# Side-chain changes in a minibinder against a Streptomyces inositol-phosphate phosphatase

A loop tryptophan, just past a pair of helical leucines, marks the site examined here on inositol-phosphate phosphatase from Streptomyces. The binder is a helical miniprotein of 82 residues.

Target sequence: MPGPKPAAPRLDVSPLAGRSGFRAAGEVSLRTRGIWERALERAVREGEDVYYLELSALTFVDVAGAGALAAAAGGLGGHRRLVLDRPPHALPRILDLLWPGLPGIEVRAS

Starting binder: SGAIKEDERGLVEHQAAEDGSLKEALAFFIEGILYFVDSFPPEIRRELEELAEAVKSGAKTVDEALDSLAEIIAKYRRLLAQ

Computed backbone of the complex, before any changes:
Amino acid sequence: MPGPKPAAPRLDVSPLAGRSGFRAAGEVSLRTRGIWERALERAVREGEDVYYLELSALTFVDVAGAGALAAAAGGLGGHRRLVLDRPPHALPRILDLLWPGLPGIEVRAS
Amino acid sequence: SGAIKEDERGLVEHQAAEDGSLKEALAFFIEGILYFVDSFPPEIRRELEELAEAVKSGAKTVDEALDSLAEIIAKYRRLLAQ
């Protein structure tokens, strides 16, 4: 008897109301990496000093997804930063483990 | 270092649900680390490469490999602090 198959990984990205940023919901993995990378490229391109990533609905980020975020932060320049709002607990841990002292990222847990 | 192992195990288990067996997911995780961190000291890079091969060949169980990974990352962080 075949059981139900897991749904394919999804990632939904939408702009935040009232401030520069996006909300990401779902999973960052191989199948959704293009969506994630395009959102990060937009964040870097838009030039705002503070850019918000609302991540409370993000349920998983793999190492490649964390790496794309680290590269985006490194590409910001100057006083700019990405604010990670309520990220999954593993994401700040991966960033601290593999990119210690990475400038341009602020984490807000609540 | 036990907290590091628990975080990494959770990530690997989640990938296994998406990508297949737990061993394959762990090997993919280690290879992802090697791909996205360009500046590992040669010793650390070699240790991670050997670990990925040990997982793929079955020379280490998943639990043994997570222990080894935690040790390699701790060594890397100590080198960065020098």
């Amino acid at each position: 008897m075949p059981g139900p198959k897991p749904a394919a990984p999804r990632l939904d990205v939408s702009p935040l109301a009232g401030r520069s940023g996006f909300r990401a919901a779902g999973e960052v993995s191989l199948r959704t990496r293009g969506i994630w990378e395009r959102a990060l490229e937009r964040a870097v391109r838009e030039g705002e000093d503070v850019y918000y990533l609302e991540l409370s609905a993000l349920t998983f980020v793999d190492v490649a997804g964390a790496g794309a975020l680290a590269a985006a932060a490194g590409g910001l320049g100057g006083h700019r930063r990405l604010v990670l709002d309520r990220p999954p607990h593993a994401l700040p841990r991966i960033l601290d483990l593999l990119w210690p002292g990475l400038p341009g990222i602020e984490v807000r847990a609540s | 270092s036990g907290a590091i192992k628990e975080d990494e195990r959770g990530l690997v288990e989640h990938q296994a649900a998406e990508d297949g067996s737990l061993k394959e997911a762990l090997a993919f995780f280690i290879e992802g680390i090697l791909y996205f961190v360009d500046s590992f000291p040669p010793e650390i890079r070699r240790e991670l490469e050997e670990l990925a091969e040990a997982v793929k060949s079955g020379a280490k169980t998943v639990d043994e490999a997570l222990d080894s990974l935690a040790e390699i990352i701790a060594k890397y962080r100590r080198l960065l602090a020098q």

All structures and binding changes come from a computational model's assessment of each variant's interface, not from measurement. Each variant is built on and compared with the reference, the best design up to that point.

## Glu8 to Phe

The first variant changes Glu8 to Phe in helix 1 of the starting binder, which has no reliable placement on the target. The modelled interface improves greatly, and this variant becomes the reference. Phe8 rests against target Ile94 and Leu97, a hydrophobic patch that probably suits an aromatic ring far better than a carboxylate.

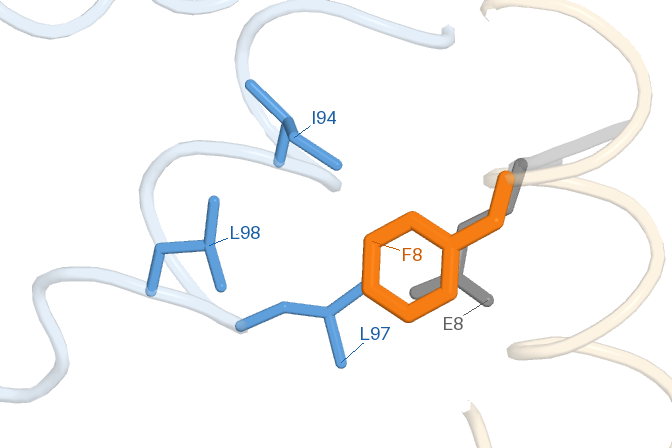
Glu8 to Phe near target Ile94, Leu97 and Leu98, with the old side chain gray, the new one orange and target residues blue. Each close-up shows one of several predicted models, with close polar atoms joined by dashes; a bond that most other predictions lack is treated as absent in the text.

## Ile4 to Asp and Arg77 to Ile

Binder Ile4, in helix 1, touches target Leu97. Binder Arg77, in helix 4, also touches that leucine and holds target Asp96 through a salt bridge and a backbone hydrogen bond. Changing Ile4 to Asp and Arg77 to Ile is predicted to destabilize the complex severely, and both are dropped. The binder can no longer be placed reliably. Lost hydrophobic contact, lost polar pairing or both could be responsible.

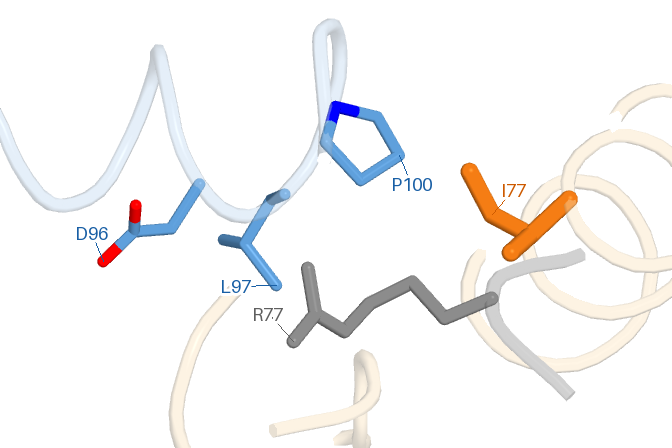
Arg77 to Ile, with target Asp96, Leu97 and Pro100.

## Tyr76 to Val

In binder helix 4, Tyr76 lies against target Leu98 and hydrogen-bonds to its backbone. The Tyr76 to Val variant is expected to be a weaker binder and is set aside. Valine makes no consistent target contact, presumably because it lacks both the reach and the hydroxyl.

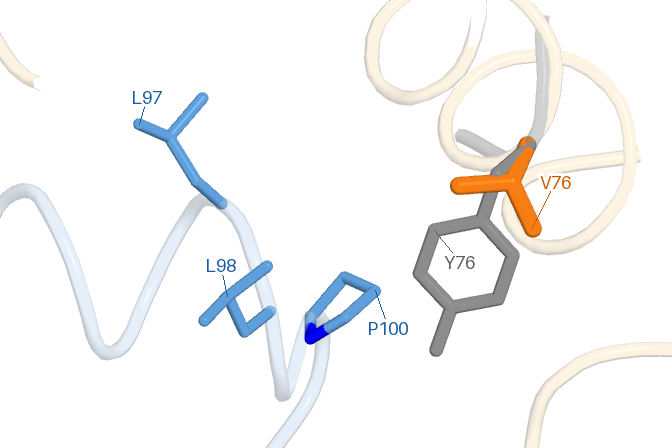
Tyr76 to Val, with target Leu97, Leu98 and Pro100.

## Gly32 to Tyr and Val37 to Met

Gly32 in binder helix 2 grazes target Val63, while Val37 in the following loop contacts target Leu98 and Trp99. With Gly32 to Tyr and Val37 to Met, the modelled interface deteriorates, so the reference stands. Tyr32 meets target Val63 and Met37 keeps the valine's partners, but binder Ile33 loses target Leu98. Added bulk at either position may disturb the neighbouring fit.

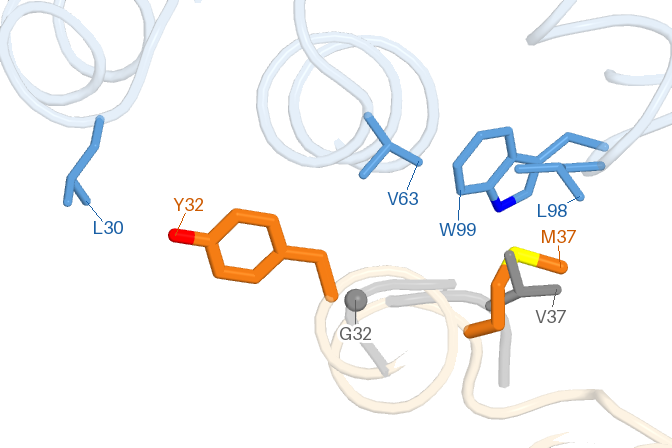
Gly32 to Tyr and Val37 to Met, with target Leu30, Val63, Leu98 and Trp99.

## Ile4 to Asn

Ile4 to Asn alters the helix 1 contact with target Leu97 on its own. It is predicted to destabilize the complex and is not kept. Asn4 has no lasting partner, and contacts rearrange along the helix, with binder Phe8 losing target Ile94. A nonpolar side chain here seems to help seat the helix.

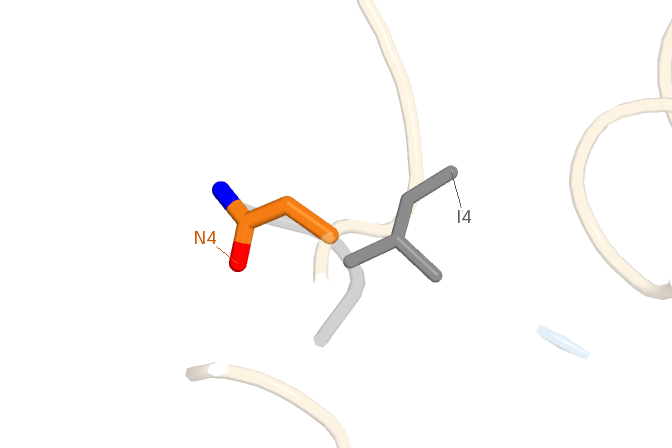
Ile4 to Asn, with the old binder overlaid on the new pose and no target residue close enough to draw.

## Asp19 to Phe

Asp19 to Phe replaces a helix 1 residue that has no consistent target contact. The variant is expected to be a stronger binder and becomes the reference. Phe19 also lacks a steady partner, so direct contacts do not explain the gain. The effect may be indirect: binder Glu18 gains a hydrogen bond to target Ser29 and no longer sits near the like charge of target Glu27.

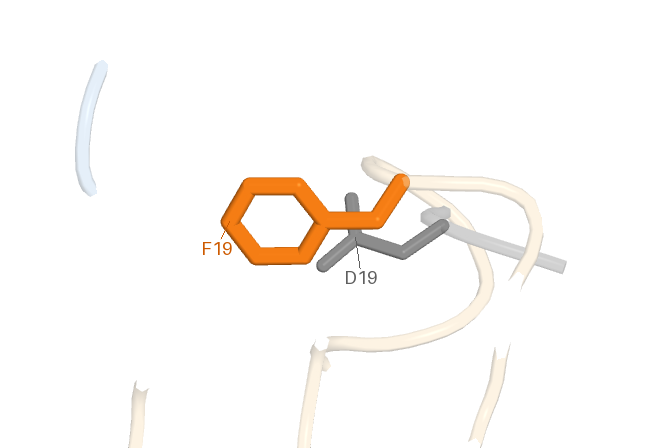
Asp19 to Phe, with no target residue near enough to be shown.

## Ile33 to Arg

Binder Ile33, in helix 2, sits against target Leu98. On changing Ile33 to Arg, the modelled interface deteriorates sharply, and isoleucine stays. The arginine leaves the leucine and only brushes target Ala64 and the target's own Arg33. Lost hydrophobic packing is a likely cause, perhaps compounded by repulsion between the two positive charges.

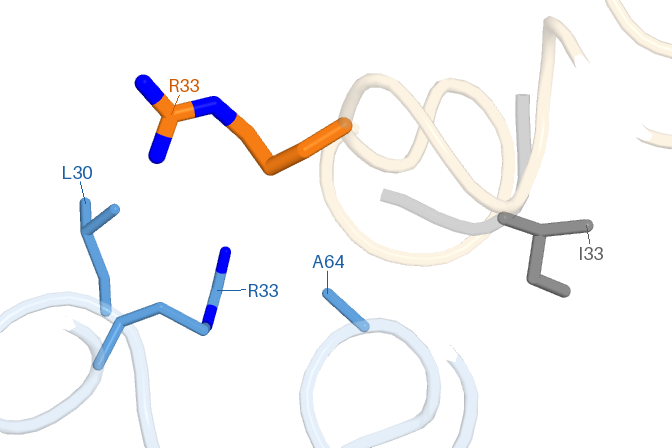
Binder Ile33 to Arg near target Leu30, Arg33 and Ala64, with the old binder overlaid on the new pose.

## Asp7 to Glu and Val37 to Glu

Asp7 in binder helix 1 forms a salt bridge with target Arg93, and binder loop residue Val37 touches target Trp99. Together, Asp7 to Glu and Val37 to Glu leave predicted stability about the same, and neither is adopted. Glu7 preserves the salt bridge, while Glu37 stays against the tryptophan and adds a hydrogen bond to it. The cost of stripping water from a carboxylate may offset that bond.

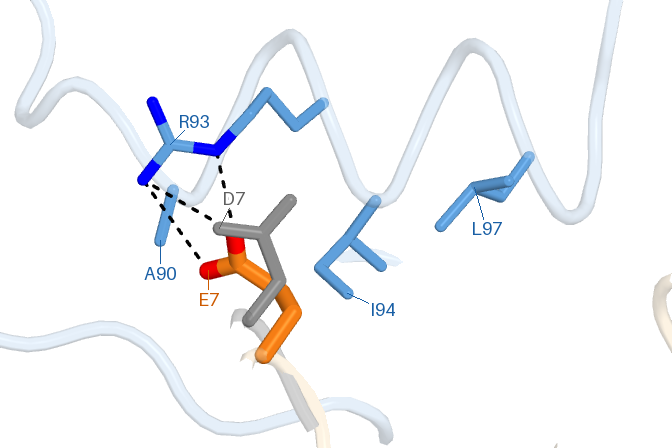
Asp7 to Glu, with target Ala90, Arg93, Ile94 and Leu97.

## Ile33 to Val

Ile33 to Val shortens the helix 2 side chain that meets target Leu98. The modelled interface is essentially unchanged, and the reference is retained. Valine still reaches the leucine, suggesting that nonpolar character matters more here than exact size.

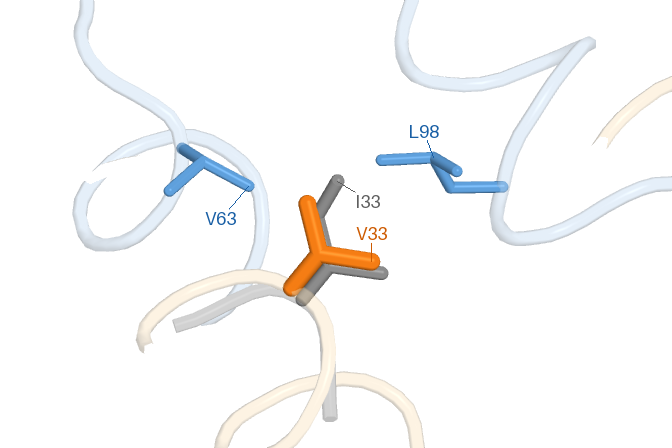
Ile33 to Val, with target Val63 and Leu98.

## Phe8 to Leu

Phe8 to Leu removes the helix 1 ring that covers target Ile94 and Leu97. A weaker binder is expected, so phenylalanine remains. Leu8 holds neither contact steadily. Hydrophobicity alone appears insufficient, and the patch probably calls for the ring's reach and breadth.

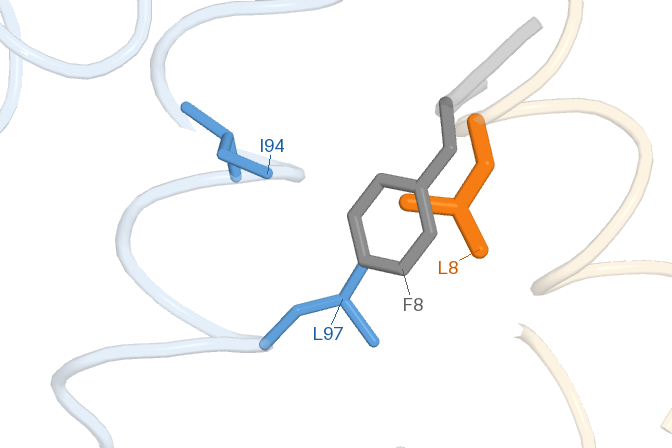
Phe8 to Leu, with target Ile94 and Leu97.

## His14 to Ser

His14 in binder helix 1 lies against target Glu27 and Phe60 and hydrogen-bonds to the glutamate. His14 to Ser is predicted to destabilize the complex greatly and is discarded. Serine keeps neither partner, and binder Glu18 loses its hold on target Pro9 and Ser29. Although polar, serine is probably too short to span the gap.

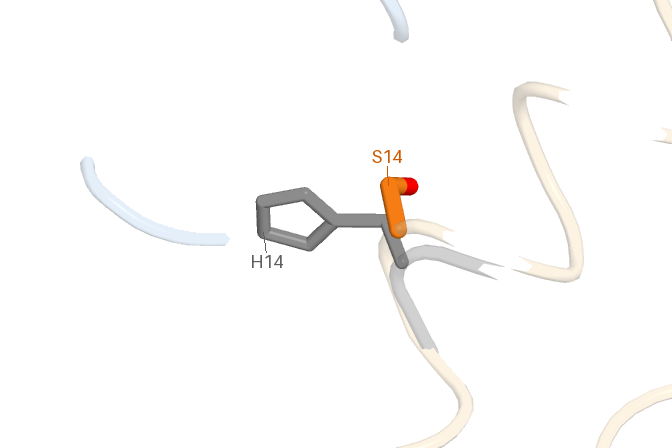
His14 to Ser, with the old binder overlaid on the new pose and no target residue within drawing range.

## His14 to Ile

His14 to Ile puts a branched hydrocarbon at the same contact with target Glu27 and Phe60. The modelled interface deteriorates, and the change is dropped. Ile14 still touches the phenylalanine, but the hydrogen bond disappears and the binder shifts. Packing alone apparently cannot replace the polar link.

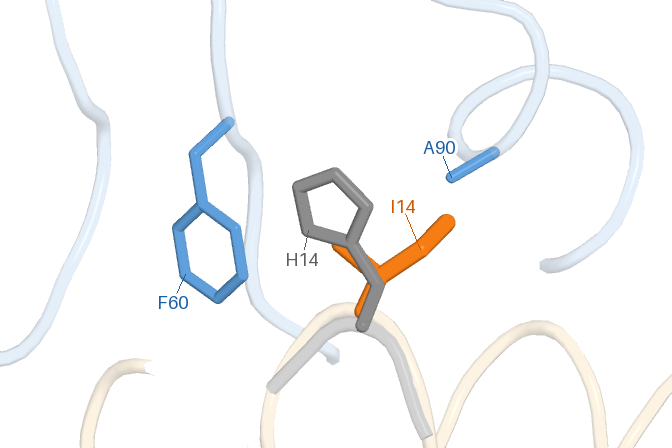
His14 to Ile near target Phe60 and Ala90, with the old binder overlaid on the new pose.

## Phe28 to Tyr

Phe28 to Tyr adds a hydroxyl to a helix 2 ring with no persistent target contact. The change is predicted to stabilize the complex and enters the reference. Tyr28 hydrogen-bonds to target Arg33 and settles against target Leu30 and Ala64, while binder Glu18 gains a bond to the backbone of target Arg31. The hydroxyl plausibly holds the ring where it can pack.

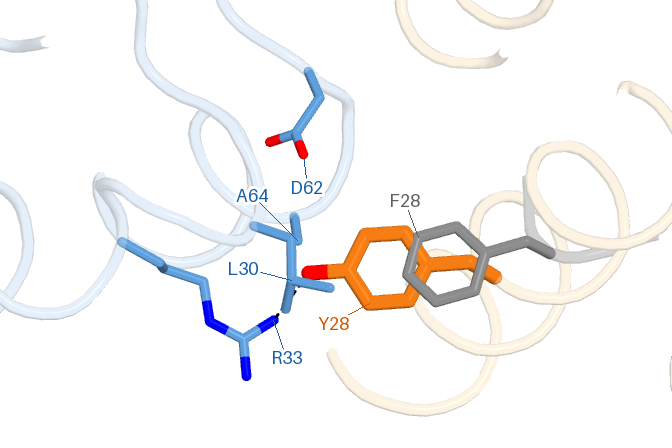
Phe28 to Tyr, with target Leu30, Arg33, Asp62 and Ala64.

## Glu18 to Asp

Glu18 in binder helix 1 contacts target Pro9, Leu30 and Arg31, hydrogen-bonding to the backbone of the latter two and to target Ser29. Glu18 to Asp is expected to give a much weaker binder and is not carried forward. Asp18 only skims target Arg31, and binder Phe19 and Tyr28 both lose target Leu30. The charge is the same, so the likely problem is a side chain one carbon too short to reach the loop.

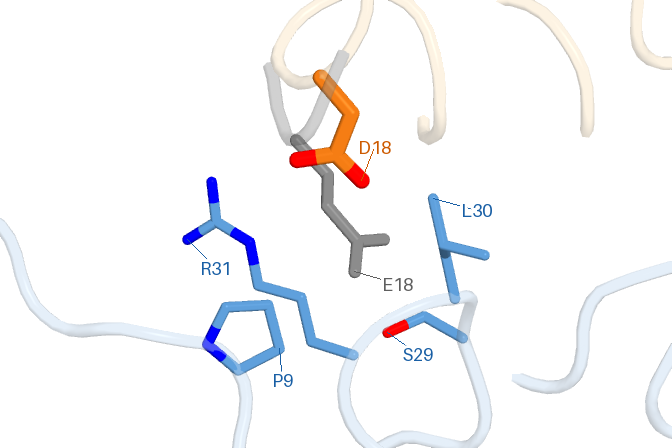
Glu18 to Asp, with target Pro9, Ser29, Leu30 and Arg31.

## His14 to Gln

His14 to Gln substitutes a flexible amide for the helix 1 ring facing target Glu27 and Phe60. The complex is predicted to be less stable, and histidine stays. The binder shifts, leaving Gln14 in only marginal contact with target Thr59 and Ala90. Taken with serine and isoleucine, this suggests that the position needs histidine's combination of ring shape and hydrogen bonding.

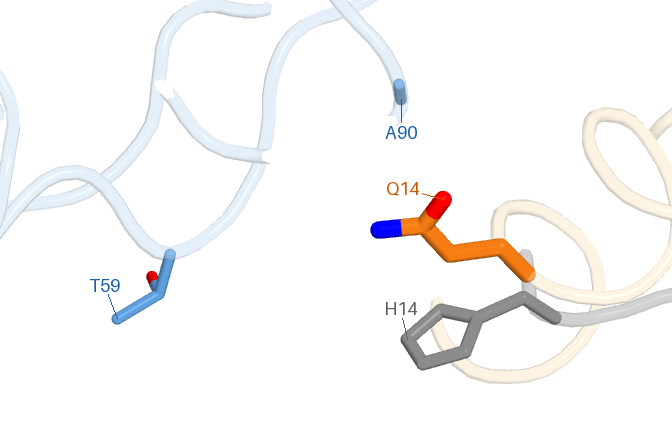
His14 to Gln near target Thr59 and Ala90, with the old binder overlaid on the new pose.

## Leu11 to Ala

Leu11 to Ala trims a helix 1 side chain that touches target Phe60 and Ile94. Predicted binding holds about level, and the reference keeps leucine. Ala11 retains only the phenylalanine contact, so the link from this position to the isoleucine seems dispensable.

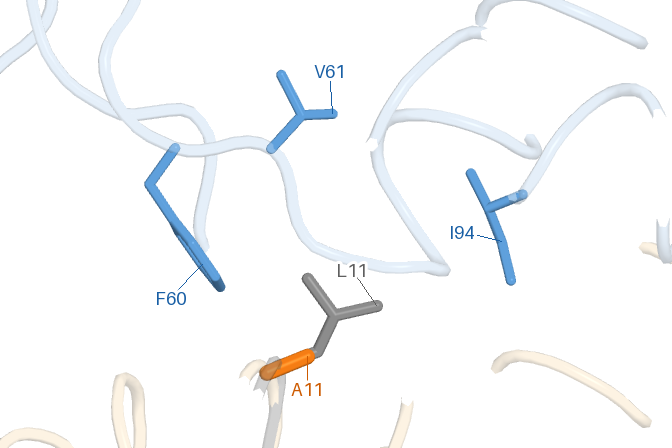
Leu11 to Ala, with target Phe60, Val61 and Ile94.

## Asp7 to Leu and Phe29 to Asn

Binder Asp7, in helix 1, pairs with the charge of target Arg93, and binder Phe29, in helix 2, leans on target Val63. With Asp7 to Leu and Phe29 to Asn, the modelled interface improves, and both join the reference. Leu7 trades the salt bridge for packing against target Ala90, Arg93 and Ile94. Asn29 stays on the valine and hydrogen-bonds to its backbone, while binder Phe8 exchanges target Ile94 for target Val63. The wider nonpolar contact or the new bond could explain the gain, but their contributions cannot be separated.

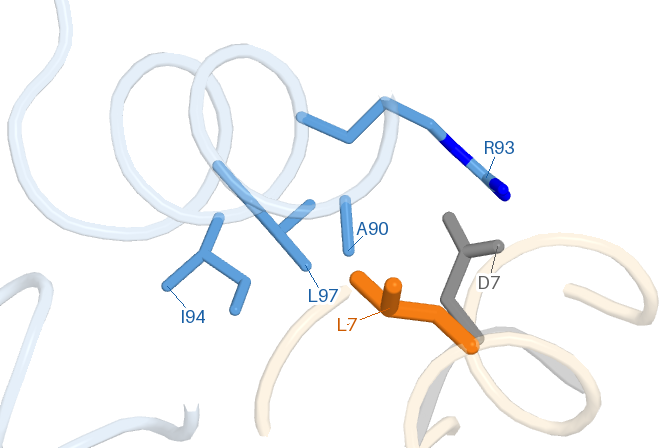
Asp7 to Leu, with target Ala90, Arg93, Ile94 and Leu97.

## Leu11 to Ala alongside Leu7 and Asn29

Binder Leu11 now touches target Asp62 as well as Phe60 and Ile94. In this setting, Leu11 to Ala is expected to bind about as well as the reference and is not adopted. Alanine again keeps only target Phe60, and binder Asn29 loses its backbone hydrogen bond. Neither leucine's bulk nor that bond appears essential.

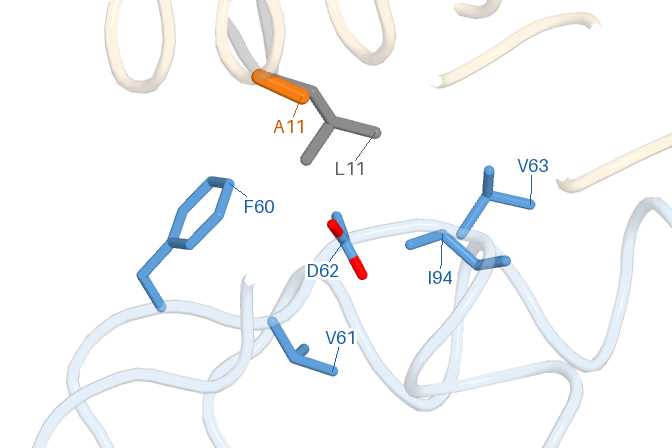
Leu11 to Ala, with target Phe60, Val61, Asp62, Val63 and Ile94.

## Ile73 to Val

Ile73 to Val shortens a helix 4 residue lying against target Leu97 and Leu98. The change has little predicted effect on the complex, and the reference stands. Valine maintains both contacts, which probably makes the missing carbon unimportant.

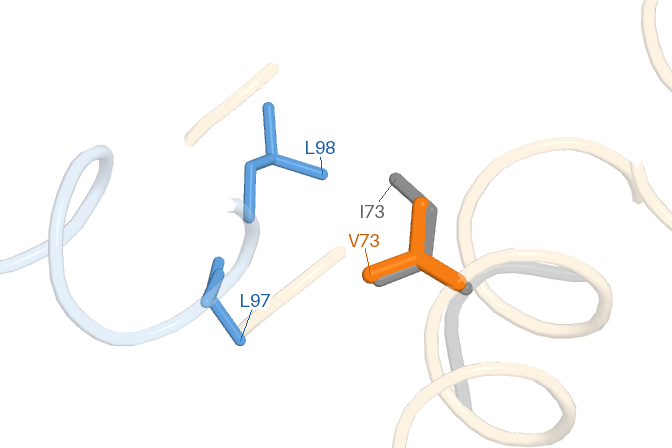
Ile73 to Val, with target Leu97 and Leu98.

## The combined changes and what the target favors

The best design carries Asp7 to Leu, Glu8 to Phe, Asp19 to Phe, Phe28 to Tyr and Phe29 to Asn. Its interface is modelled with confidence, and it is expected to be a far stronger binder than the start.

Final binder: SGAIKELFRGLVEHQAAEFGSLKEALAYNIEGILYFVDSFPPEIRRELEELAEAVKSGAKTVDEALDSLAEIIAKYRRLLAQ

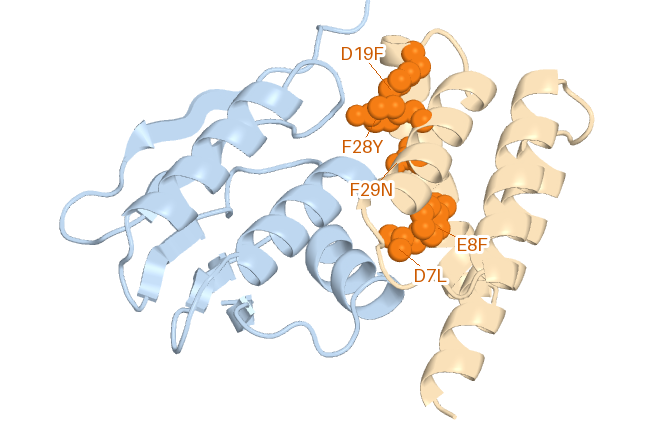
The final complex, with the target pale blue, the binder pale orange and side chains that differ from the start as orange spheres.

The predictions favor nonpolar cover for target Val63, Ile94, Leu97 and Leu98. On the binder, this means an aromatic ring at position 8 and aliphatic side chains at 4, 33 and 73, with valine sufficient at the last two. Binder Phe36 and Val37 meet target Trp99, although Phe36 is never varied. Tyrosine is preferred to valine at binder position 76, while position 11 tolerates alanine.

Across the polar part of the site, the predictions favor hydrogen-bonding groups of the proper length and shape: binder His14 for target Glu27, binder Glu18 for the target loop from Ser29 to Arg31, and binder Tyr28 for target Arg33. Phenylalanine is preferred to aspartate at binder position 19, which finally lies against target Leu30. Support for binder Leu7, Asn29 and Arg77 comes only from paired changes.

In the binder, the predictions argue against a polar residue at 4, arginine at 33, giving up the ring at 8 or 14, shortening Glu18, and enlarging positions 32 and 37 together.